The target is glutathione peroxidase from Nitrobacteraceae, possibly a single domain of it.

Target sequence: MTETIENPPLPDRLSVDPRSPYYNEAVLQRDVGIRFKGAEKSNVEEYCVSEGWVRVPAGAAKDRHGNPLLIKLSGEVEPYYRD

Starting nanobody sequence: DVQLVESGGGLVQPGGSLRLSCAASGDISSIDAIGWYRQAPGKQRELVATISDSGDTAYADSVKGRFTISRDNAKNTVYLQMNSLRPEDTAVYYCNAMVFPGGSDDIQYWGQGTLVTVSS

Predicted structure:
């Protein structure tokens, strides 16, 4: 049996961190892309359209707890579905 | 192709201050963030501070309240003001520029590093 599910509306703010209040499994199960300042940006951990930022890993750097260190980049954010 | 040149390192006593500079040249309009990393002997390189092209800053917990990152856009230079220096701040400090090209992996450019030694 094949299921086809329409993409849910993209939220204003979305995080891949399950501990975040902005985590959304239904959206994250889809192929979500992010355009940042008009260009596609990979490795986005969190975005917010209304505030105009993304959070991305600072390379391979880790904090003292072993979590990726994130940096916030301000600019125009346009999330979209690739699928 | 971004070139980064660090300066301002040196020997300082504990409690002292230094200001590091990172002058950027080349394709600087593509830079999304500039930051400072440091590497002590026998340790992994660690993030110290970053500043984005829009001025958003982030700091490692170990330096918050003591270090300040700032940017002079007219000079294409980023500064790290280091106050209340401690022996554990001894490291080679590297300037880093991050570029996020569409559809591909992030690109990082590194300077050659400037040595900071905090010792009595």
């Amino acid at each position: 049996m094949t299921e086809t599910i329409e993409n849910p509306p993209l939220p204003d703010r979305l995080s891949v961190d399950p501990r975040s209040p902005y985590y959304n499994e239904a959206v994250l199960q889809r192929d979500v892309g992010i355009r940042f300042k008009g260009a596609e940006k990979s490795n986005v951990e969190e975005y917010c359209v209304s505030e105009g930022w993304v959070r991305v890993p600072a390379g391979a750097a880790k904090d003292r707890h072993g979590n990726p260190l994130l940096i916030k980049l301000s600019g125009e954010v346009e999330p979209y579905y690739r699928d | 192709d971004v070139q980064l040149v660090e300066s301002g390192g040196g020997l300082v006593q504990p409690g002292g201050s230094l200001r590091l500079s990172c002058a950027a040249s080349g394709d600087i309009s593509s830079i999304d963030a500039i930051g400072w990393y440091r590497q002590a002997p026998g340790k992994q390189r660690e993030l110290v501070a970053t500043i984005s092209d829009s001025g958003d800053t982030a700091y490692a917990d170990s330096v918050k309240g003591r270090f300040t990152i700032s940017r002079d856009n007219a000079k294409n230079t980023v500064y790290l003001q280091m106050n209340s220096l401690r022996p554990e701040d001894t490291a080679v400090y590297y300037c880093n520029a991050m570029v996020f090209p569409g559809g591909s992996d992030d690109i990082q450019y590194w300077g050659q590093g400037t040595l900071v030694t905090v010792s009595s």

All structures and changes in binding described here come from computation, not measurement.

The first variant swaps the binder's Asp56 to Met and Asp106 to Gly. Asp56, in CDR2, rests against target Lys72 and hydrogen-bonds to target Ser74, while Asp106, in CDR3, forms a salt bridge with target Lys41. The result is a predicted loss, so the starting design remains the parent sequence. No reliable binding pose emerges, and either swap could be responsible.

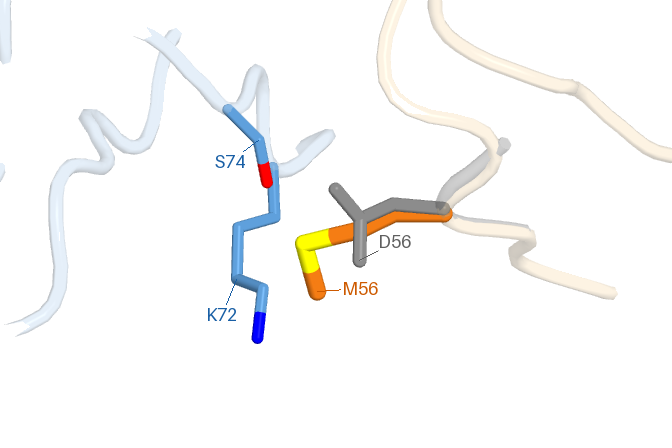
Asp56 to Met is overlaid on the parent's pose, with the old side chain gray, the new one orange, and target Lys72 and Ser74 blue. The close-ups each come from a single predicted structure, whose polar contacts are dashed; the text goes by what most predictions agree on, which may be fewer bonds.

The next variant swaps Ser52 to Ala in CDR2 and Met98 to Arg in CDR3. Ser52 grazes target Lys72 and Leu73, and Met98 lies against target Ile71. The pair is predicted to boost binding and enters the parent sequence. Ala52 now meets target Ile71, while Arg98 hydrogen-bonds to the backbone of target Pro57, despite the nearby positive charge of target Lys41. Binder Ser54 also gains a hydrogen bond to the target's Lys72 backbone. Any of these contacts may contribute.

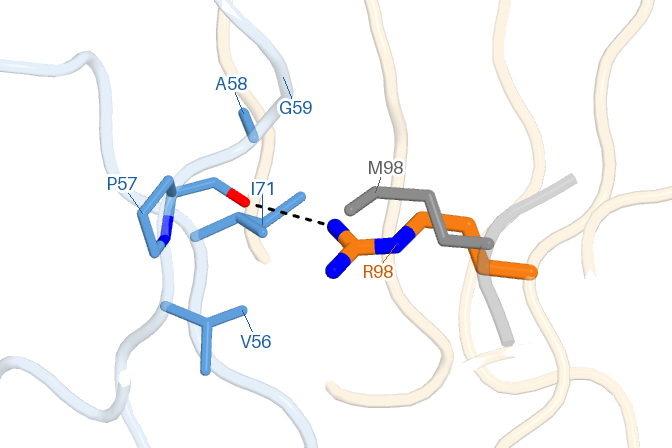
Met98 to Arg is shown with target Val56, Pro57, Ala58, Gly59 and Ile71.

Asp106 to Glu lengthens the CDR3 side chain that pairs with target Lys41. Predicted binding is essentially unchanged, and Asp stays. Glu only brushes the lysine, which suggests that this salt bridge contributes little.

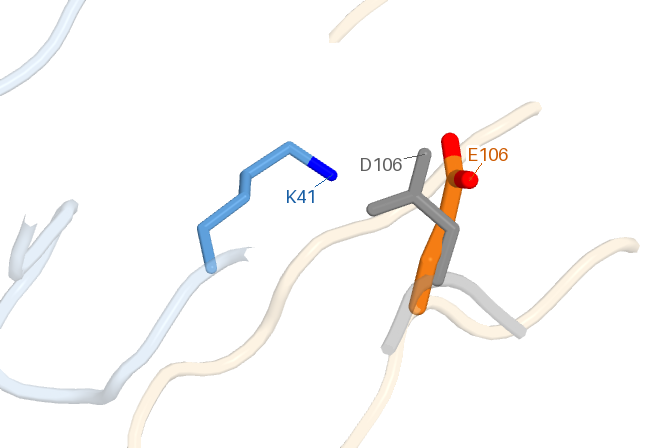
Asp106 to Glu is shown beside target Lys41.

Ser30 to Thr in CDR1 and Pro101 to Arg in CDR3 replace residues that have no lasting contact with the target. This variant is predicted to bind more tightly and becomes the parent sequence. Thr30 just reaches target Lys37 and Arg101 finds no regular partner, so the contacts do not explain the gain.

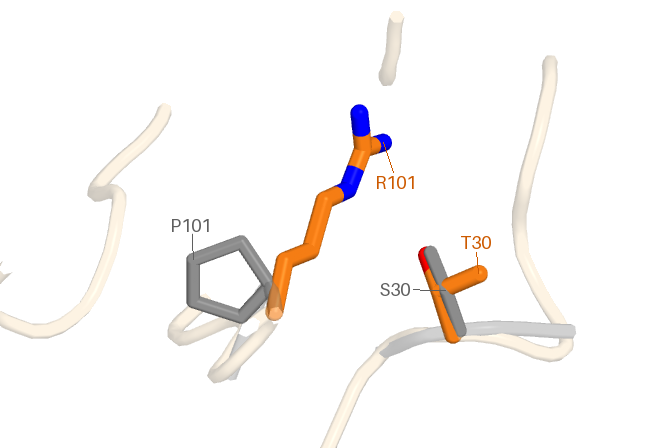
Ser30 to Thr and Pro101 to Arg appear with no target residue near enough to draw.

Asp56 to Tyr is combined with Phe100 to Trp. Asp56 now lies against target Ile71 and Lys72 and hydrogen-bonds to the latter's backbone, while Phe100, in CDR3, sits among target Phe36, Ala39 and Lys41. A large predicted loss follows, and both swaps are dropped. The variant cannot be placed reliably on the target. Either bulky ring might fit poorly, but their effects cannot be separated here.

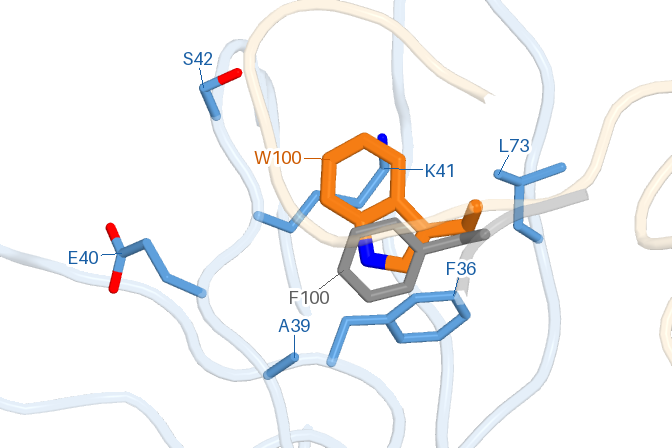
Phe100 to Trp is overlaid on the parent's pose near target Phe36, Ala39 and Lys41.

Asp53 to Asn neutralizes a CDR2 residue that has no persistent target contact in the parent sequence. The swap brings a predicted gain and is carried forward. Asn53 rests against target Ser74 and hydrogen-bonds to its backbone, and binder Phe100 gains a backbone hydrogen bond to target Lys37. Unlike a carboxylate, an amide can donate hydrogen bonds, which may suit this stretch of target strand.

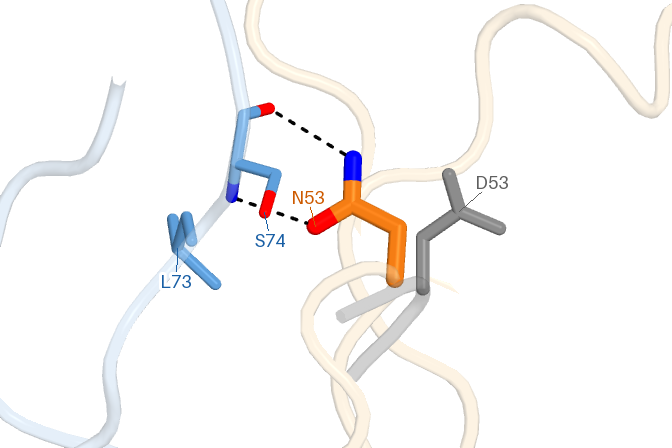
Asp53 to Asn is shown with target Leu73 and Ser74.

Asp56 to Leu puts a similarly shaped, nonpolar side chain where Asp meets target Ile71 and the Lys72 backbone. It is predicted to diminish binding sharply and is discarded. No dependable pose is found, plausibly because the leucine side chain cannot supply the hydrogen bond.

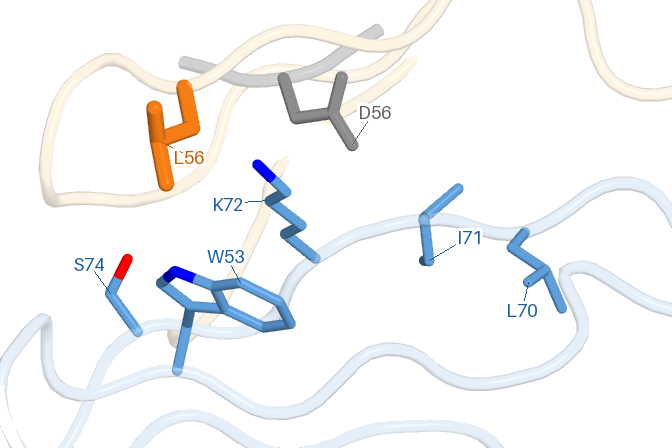
Asp56 to Leu is shown with target Trp53, Leu70, Ile71, Lys72 and Ser74.

Asp56 to Met places a longer, flexible side chain at the same contact with target Ile71 and Lys72. The predicted loss is large, and Asp stays. The pose is again uncertain, suggesting that flexibility cannot make up for the missing polar group.

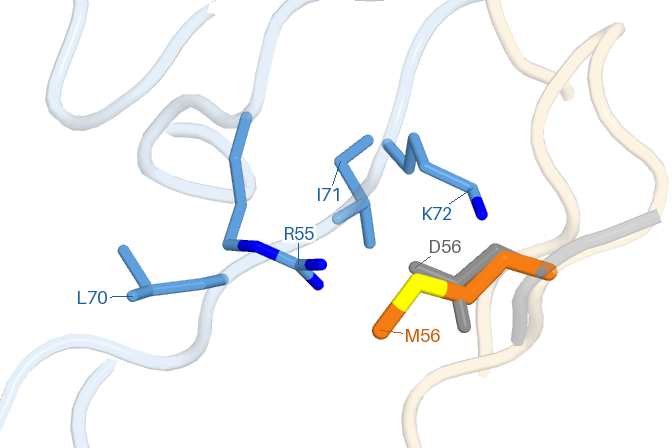
Asp56 to Met is shown with target Arg55, Leu70, Ile71 and Lys72.

Ser54 to Phe replaces a small CDR2 residue that touches target Lys72 and hydrogen-bonds to its backbone. The variant is predicted to bind more weakly and is set aside. Phe54 lies against target Ser74 instead, while binder Asn53 loses its packing there. The ring apparently both sacrifices a hydrogen bond and disturbs its neighbor.

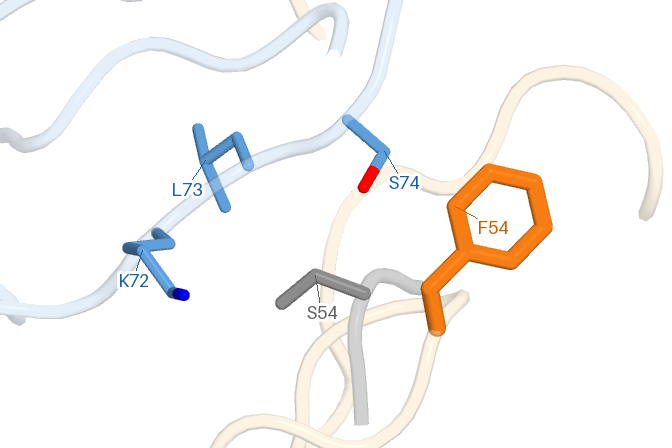
Ser54 to Phe is shown with target Lys72, Leu73 and Ser74.

Asp56 to Tyr, now on its own, brings an aromatic ring to the contact with target Ile71 and Lys72. It is predicted to diminish binding greatly and is not kept. No convincing pose results. Tyrosine has a hydroxyl, but probably holds it too far out to reproduce the aspartate's hydrogen bond.

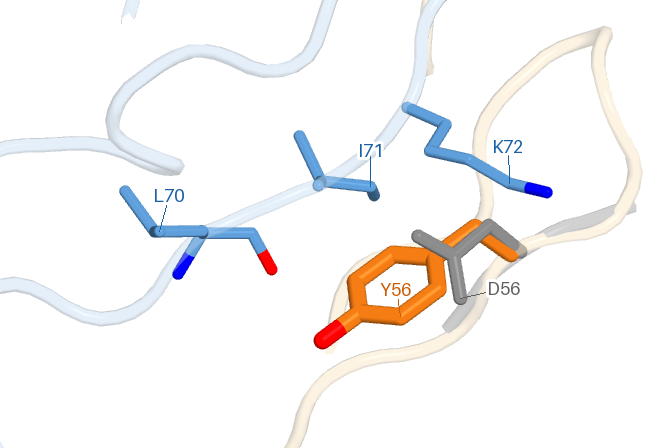
Asp56 to Tyr is overlaid on the parent's pose beside target Leu70, Ile71 and Lys72.

Arg98 to Met restores the original CDR3 residue. In the parent sequence, Arg98 sits near target Lys41 and hydrogen-bonds to the backbone of target Pro57 and Ala58. The reversal gives a predicted loss, so Arg remains. Met98 touches target Leu73 but forms neither bond. This variant isolates the arginine's benefit, and suggests that its hydrogen bonds outweigh any repulsion from the lysine.

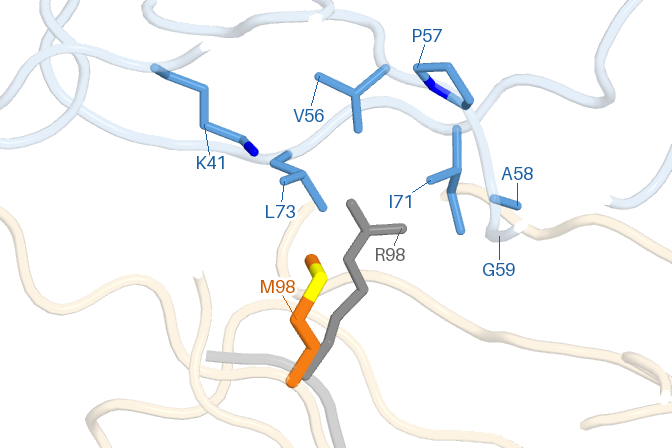
Arg98 to Met is shown with target Lys41, Pro57, Ala58 and Leu73.

Asn53 to His exchanges the amide bonded to the target's Ser74 backbone for a polar ring. Binding is predicted to weaken, and Asn is retained. His53 makes no lasting contact, and binder Ser54 loses its packing against target Lys72. Histidine can donate hydrogen bonds too, so size or geometry is the likely obstacle.

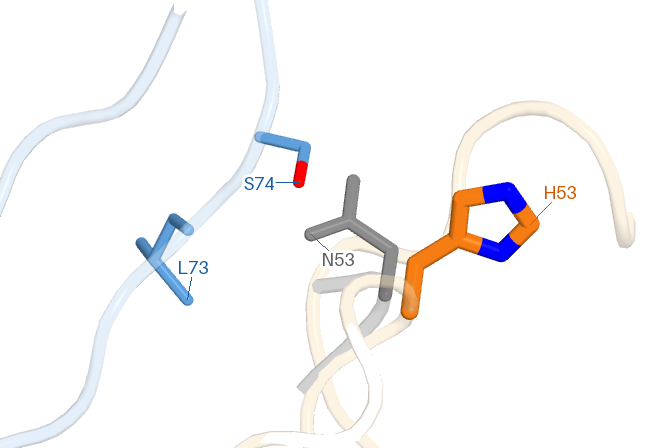
Asn53 to His is shown with target Leu73 and Ser74.

Ile34 to Thr in CDR1 accompanies Asn53 to Ile. Ile34 has no regular target partner, whereas Asn53 engages target Ser74. The variant is predicted to bind more weakly and is dropped. Neither new residue holds a contact, and binder Ser54 lets go of target Lys72. Removing the amide may loosen CDR2, although Thr34 could also play a part.

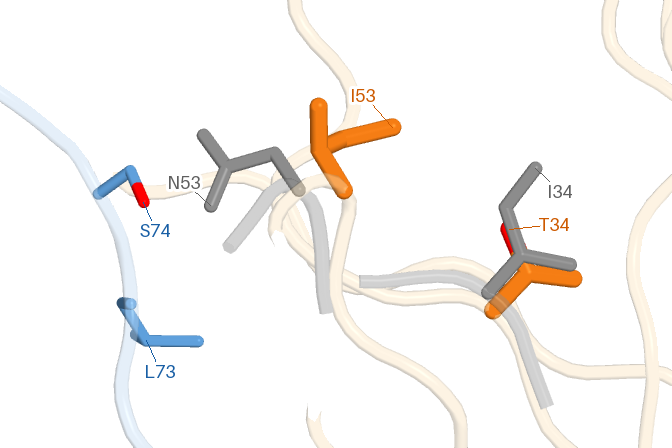
Asn53 to Ile and Ile34 to Thr are shown with target Leu73 and Ser74.

Asn53 to Ile and Ser54 to Val replace the neighbors that hydrogen-bond to the target backbone at Ser74 and Lys72, respectively. Together they give a large predicted loss, leaving the parent sequence as it is. Ile53 finds no stable contact, and Val54 merely leans on target Ser74. Nonpolar packing seems a poor substitute for those bonds.

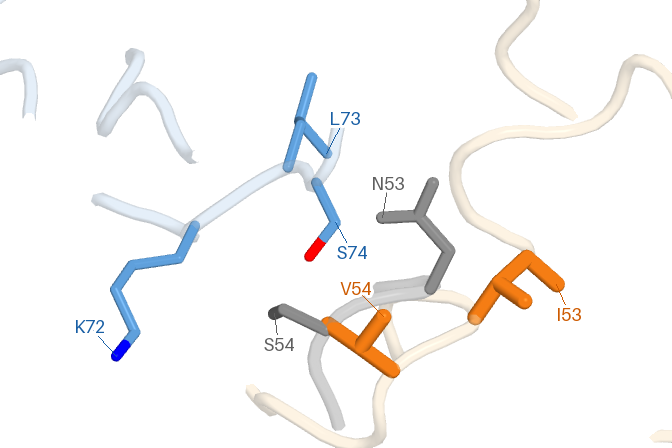
Asn53 to Ile and Ser54 to Val are shown with target Lys72, Leu73 and Ser74.

Asp32 to Pro is paired with Ser54 to Thr. Asp32, in CDR1, forms a salt bridge with target Lys37 and touches target Leu73, while Ser54 bonds to the target's Lys72 backbone. The variant is predicted to bind far more weakly and is discarded. Pro32 keeps the leucine contact without the salt bridge, and Thr54 touches target Lys72 and Ser74 without the hydrogen bond. The nanobody shifts, separating its Thr50 from target Ile71 and breaking its Arg98 bond to target Pro57. Either proline's rigidity or threonine's extra methyl group could cause this movement.

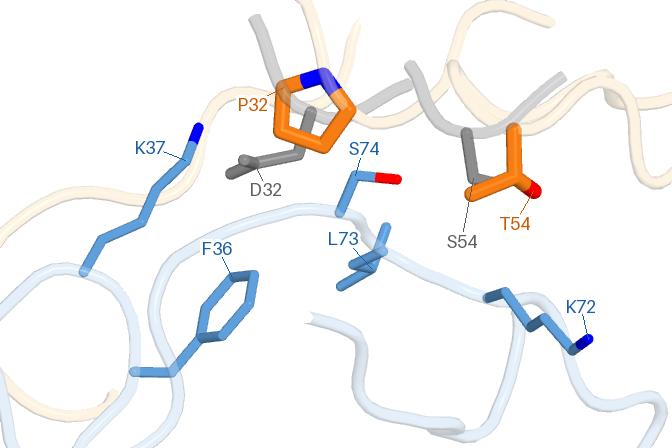
Asp32 to Pro and Ser54 to Thr are shown with target Lys37, Lys72, Leu73 and Ser74.

Ser54 to Ala and Phe100 to Leu alter the hydroxyl at target Lys72 and the ring among target Phe36, Ala39 and Lys41. The predicted loss is large, and neither swap is kept. Ala54 only skims target Ser74, and Leu100 retains just the contact with target Phe36. The missing hydrogen bond and the reduced packing may both matter.

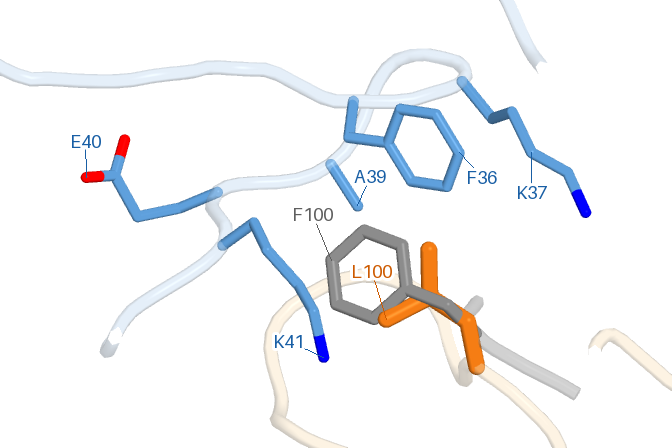
Phe100 to Leu is shown with target Phe36, Lys37, Ala39, Glu40 and Lys41.

Ser54 to Tyr replaces the serine bonded to the target's Lys72 backbone with a ring that also carries a hydroxyl. It is predicted to diminish binding, so Ser stays. Tyr54 settles against target Ser74, and binder Asn53 loses its hydrogen bond and packing there. As with Phe, the ring appears to crowd its neighbor.

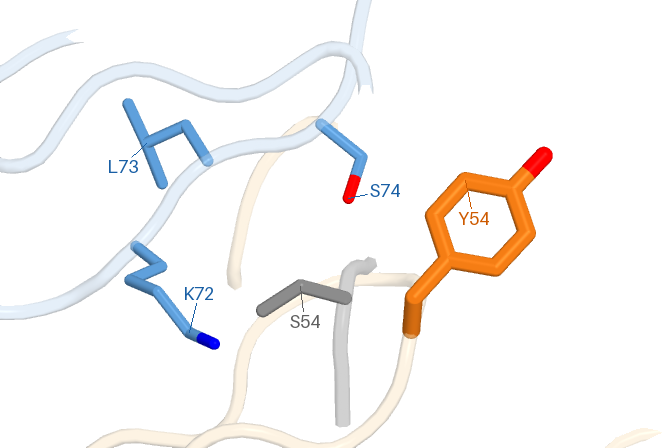
Ser54 to Tyr is shown with target Lys72, Leu73 and Ser74.

Asp32 to Leu removes the charge from the CDR1 residue that pairs with target Lys37 and touches target Leu73. Predicted binding stays about level, and the parent sequence keeps Asp. Leu32 nestles against target Phe36, Lys37 and Leu73, while binder Phe100 trades its packing against target Phe36 and Lys41 for packing against Lys37. The new nonpolar contacts may roughly offset what is lost.

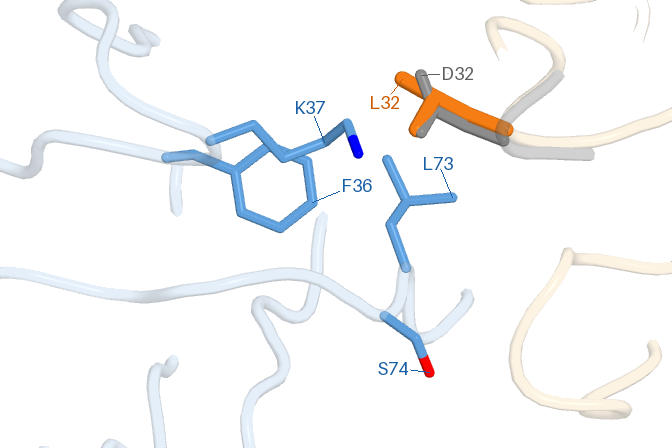
Asp32 to Leu is shown with target Phe36, Lys37, Leu73 and Ser74.

Ser54 to Val and Ala58 to Pro both fall in the binder's CDR2. Ser54 bonds to the target's Lys72 backbone, and binder Ala58 lightly contacts target Ala58, Leu70 and Ile71. The outcome is a large predicted loss, and the variant is dropped. It has no reliable pose, perhaps because Val lacks the hydroxyl, Pro distorts the backbone, or both.

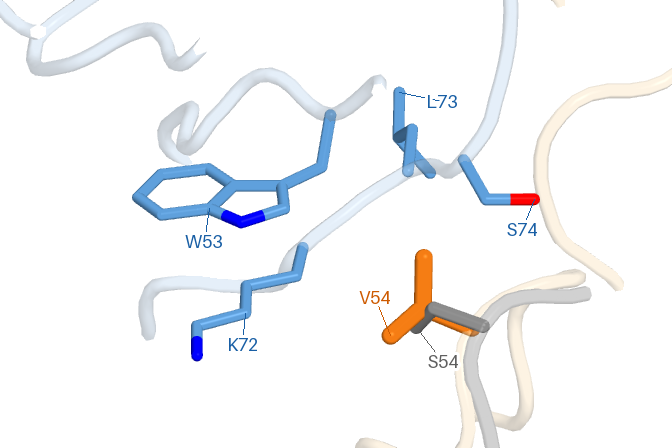
Ser54 to Val is shown with target Trp53, Lys72, Leu73 and Ser74.

The best design carries Ser30 to Thr, Ser52 to Ala, Asp53 to Asn, Met98 to Arg and Pro101 to Arg. It is predicted to bind far more tightly than the starting nanobody, and its interface is modelled with confidence.

Final sequence: DVQLVESGGGLVQPGGSLRLSCAASGDISTIDAIGWYRQAPGKQRELVATIANSGDTAYADSVKGRFTISRDNAKNTVYLQMNSLRPEDTAVYYCNARVFRGGSDDIQYWGQGTLVTVSS

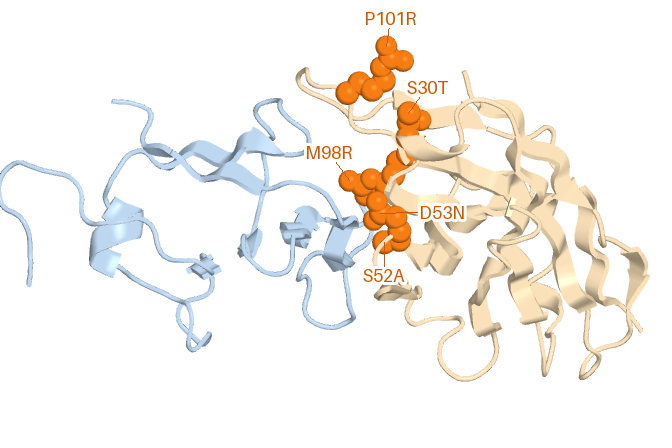
The final complex shows the target in pale blue and the binder in pale orange, with side chains that differ from the start as orange spheres.

For this target, the predictions favor a binder that hydrogen-bonds to exposed backbone. Along the target strand from Lys72 to Ser74, that means short polar side chains in CDR2: Asn53, Ser54 and Asp56, with binder Thr50 and Ala52 resting against target Ile71. In CDR3, they favor Arg98 for reaching the backbone of target Pro57 and Ala58. Phe100 is best kept beside target Phe36, Ala39 and Lys41, although it is only ever replaced alongside another swap. The salt bridges appear more negotiable, since Leu at binder position 32 and Glu at 106 each leave predicted binding about the same.

The predictions argue against hydrophobic or ring-bearing side chains at binder positions 53, 54 and 56. Position 56 looks especially sensitive, as every replacement tried there leaves the nanobody without a reliable pose.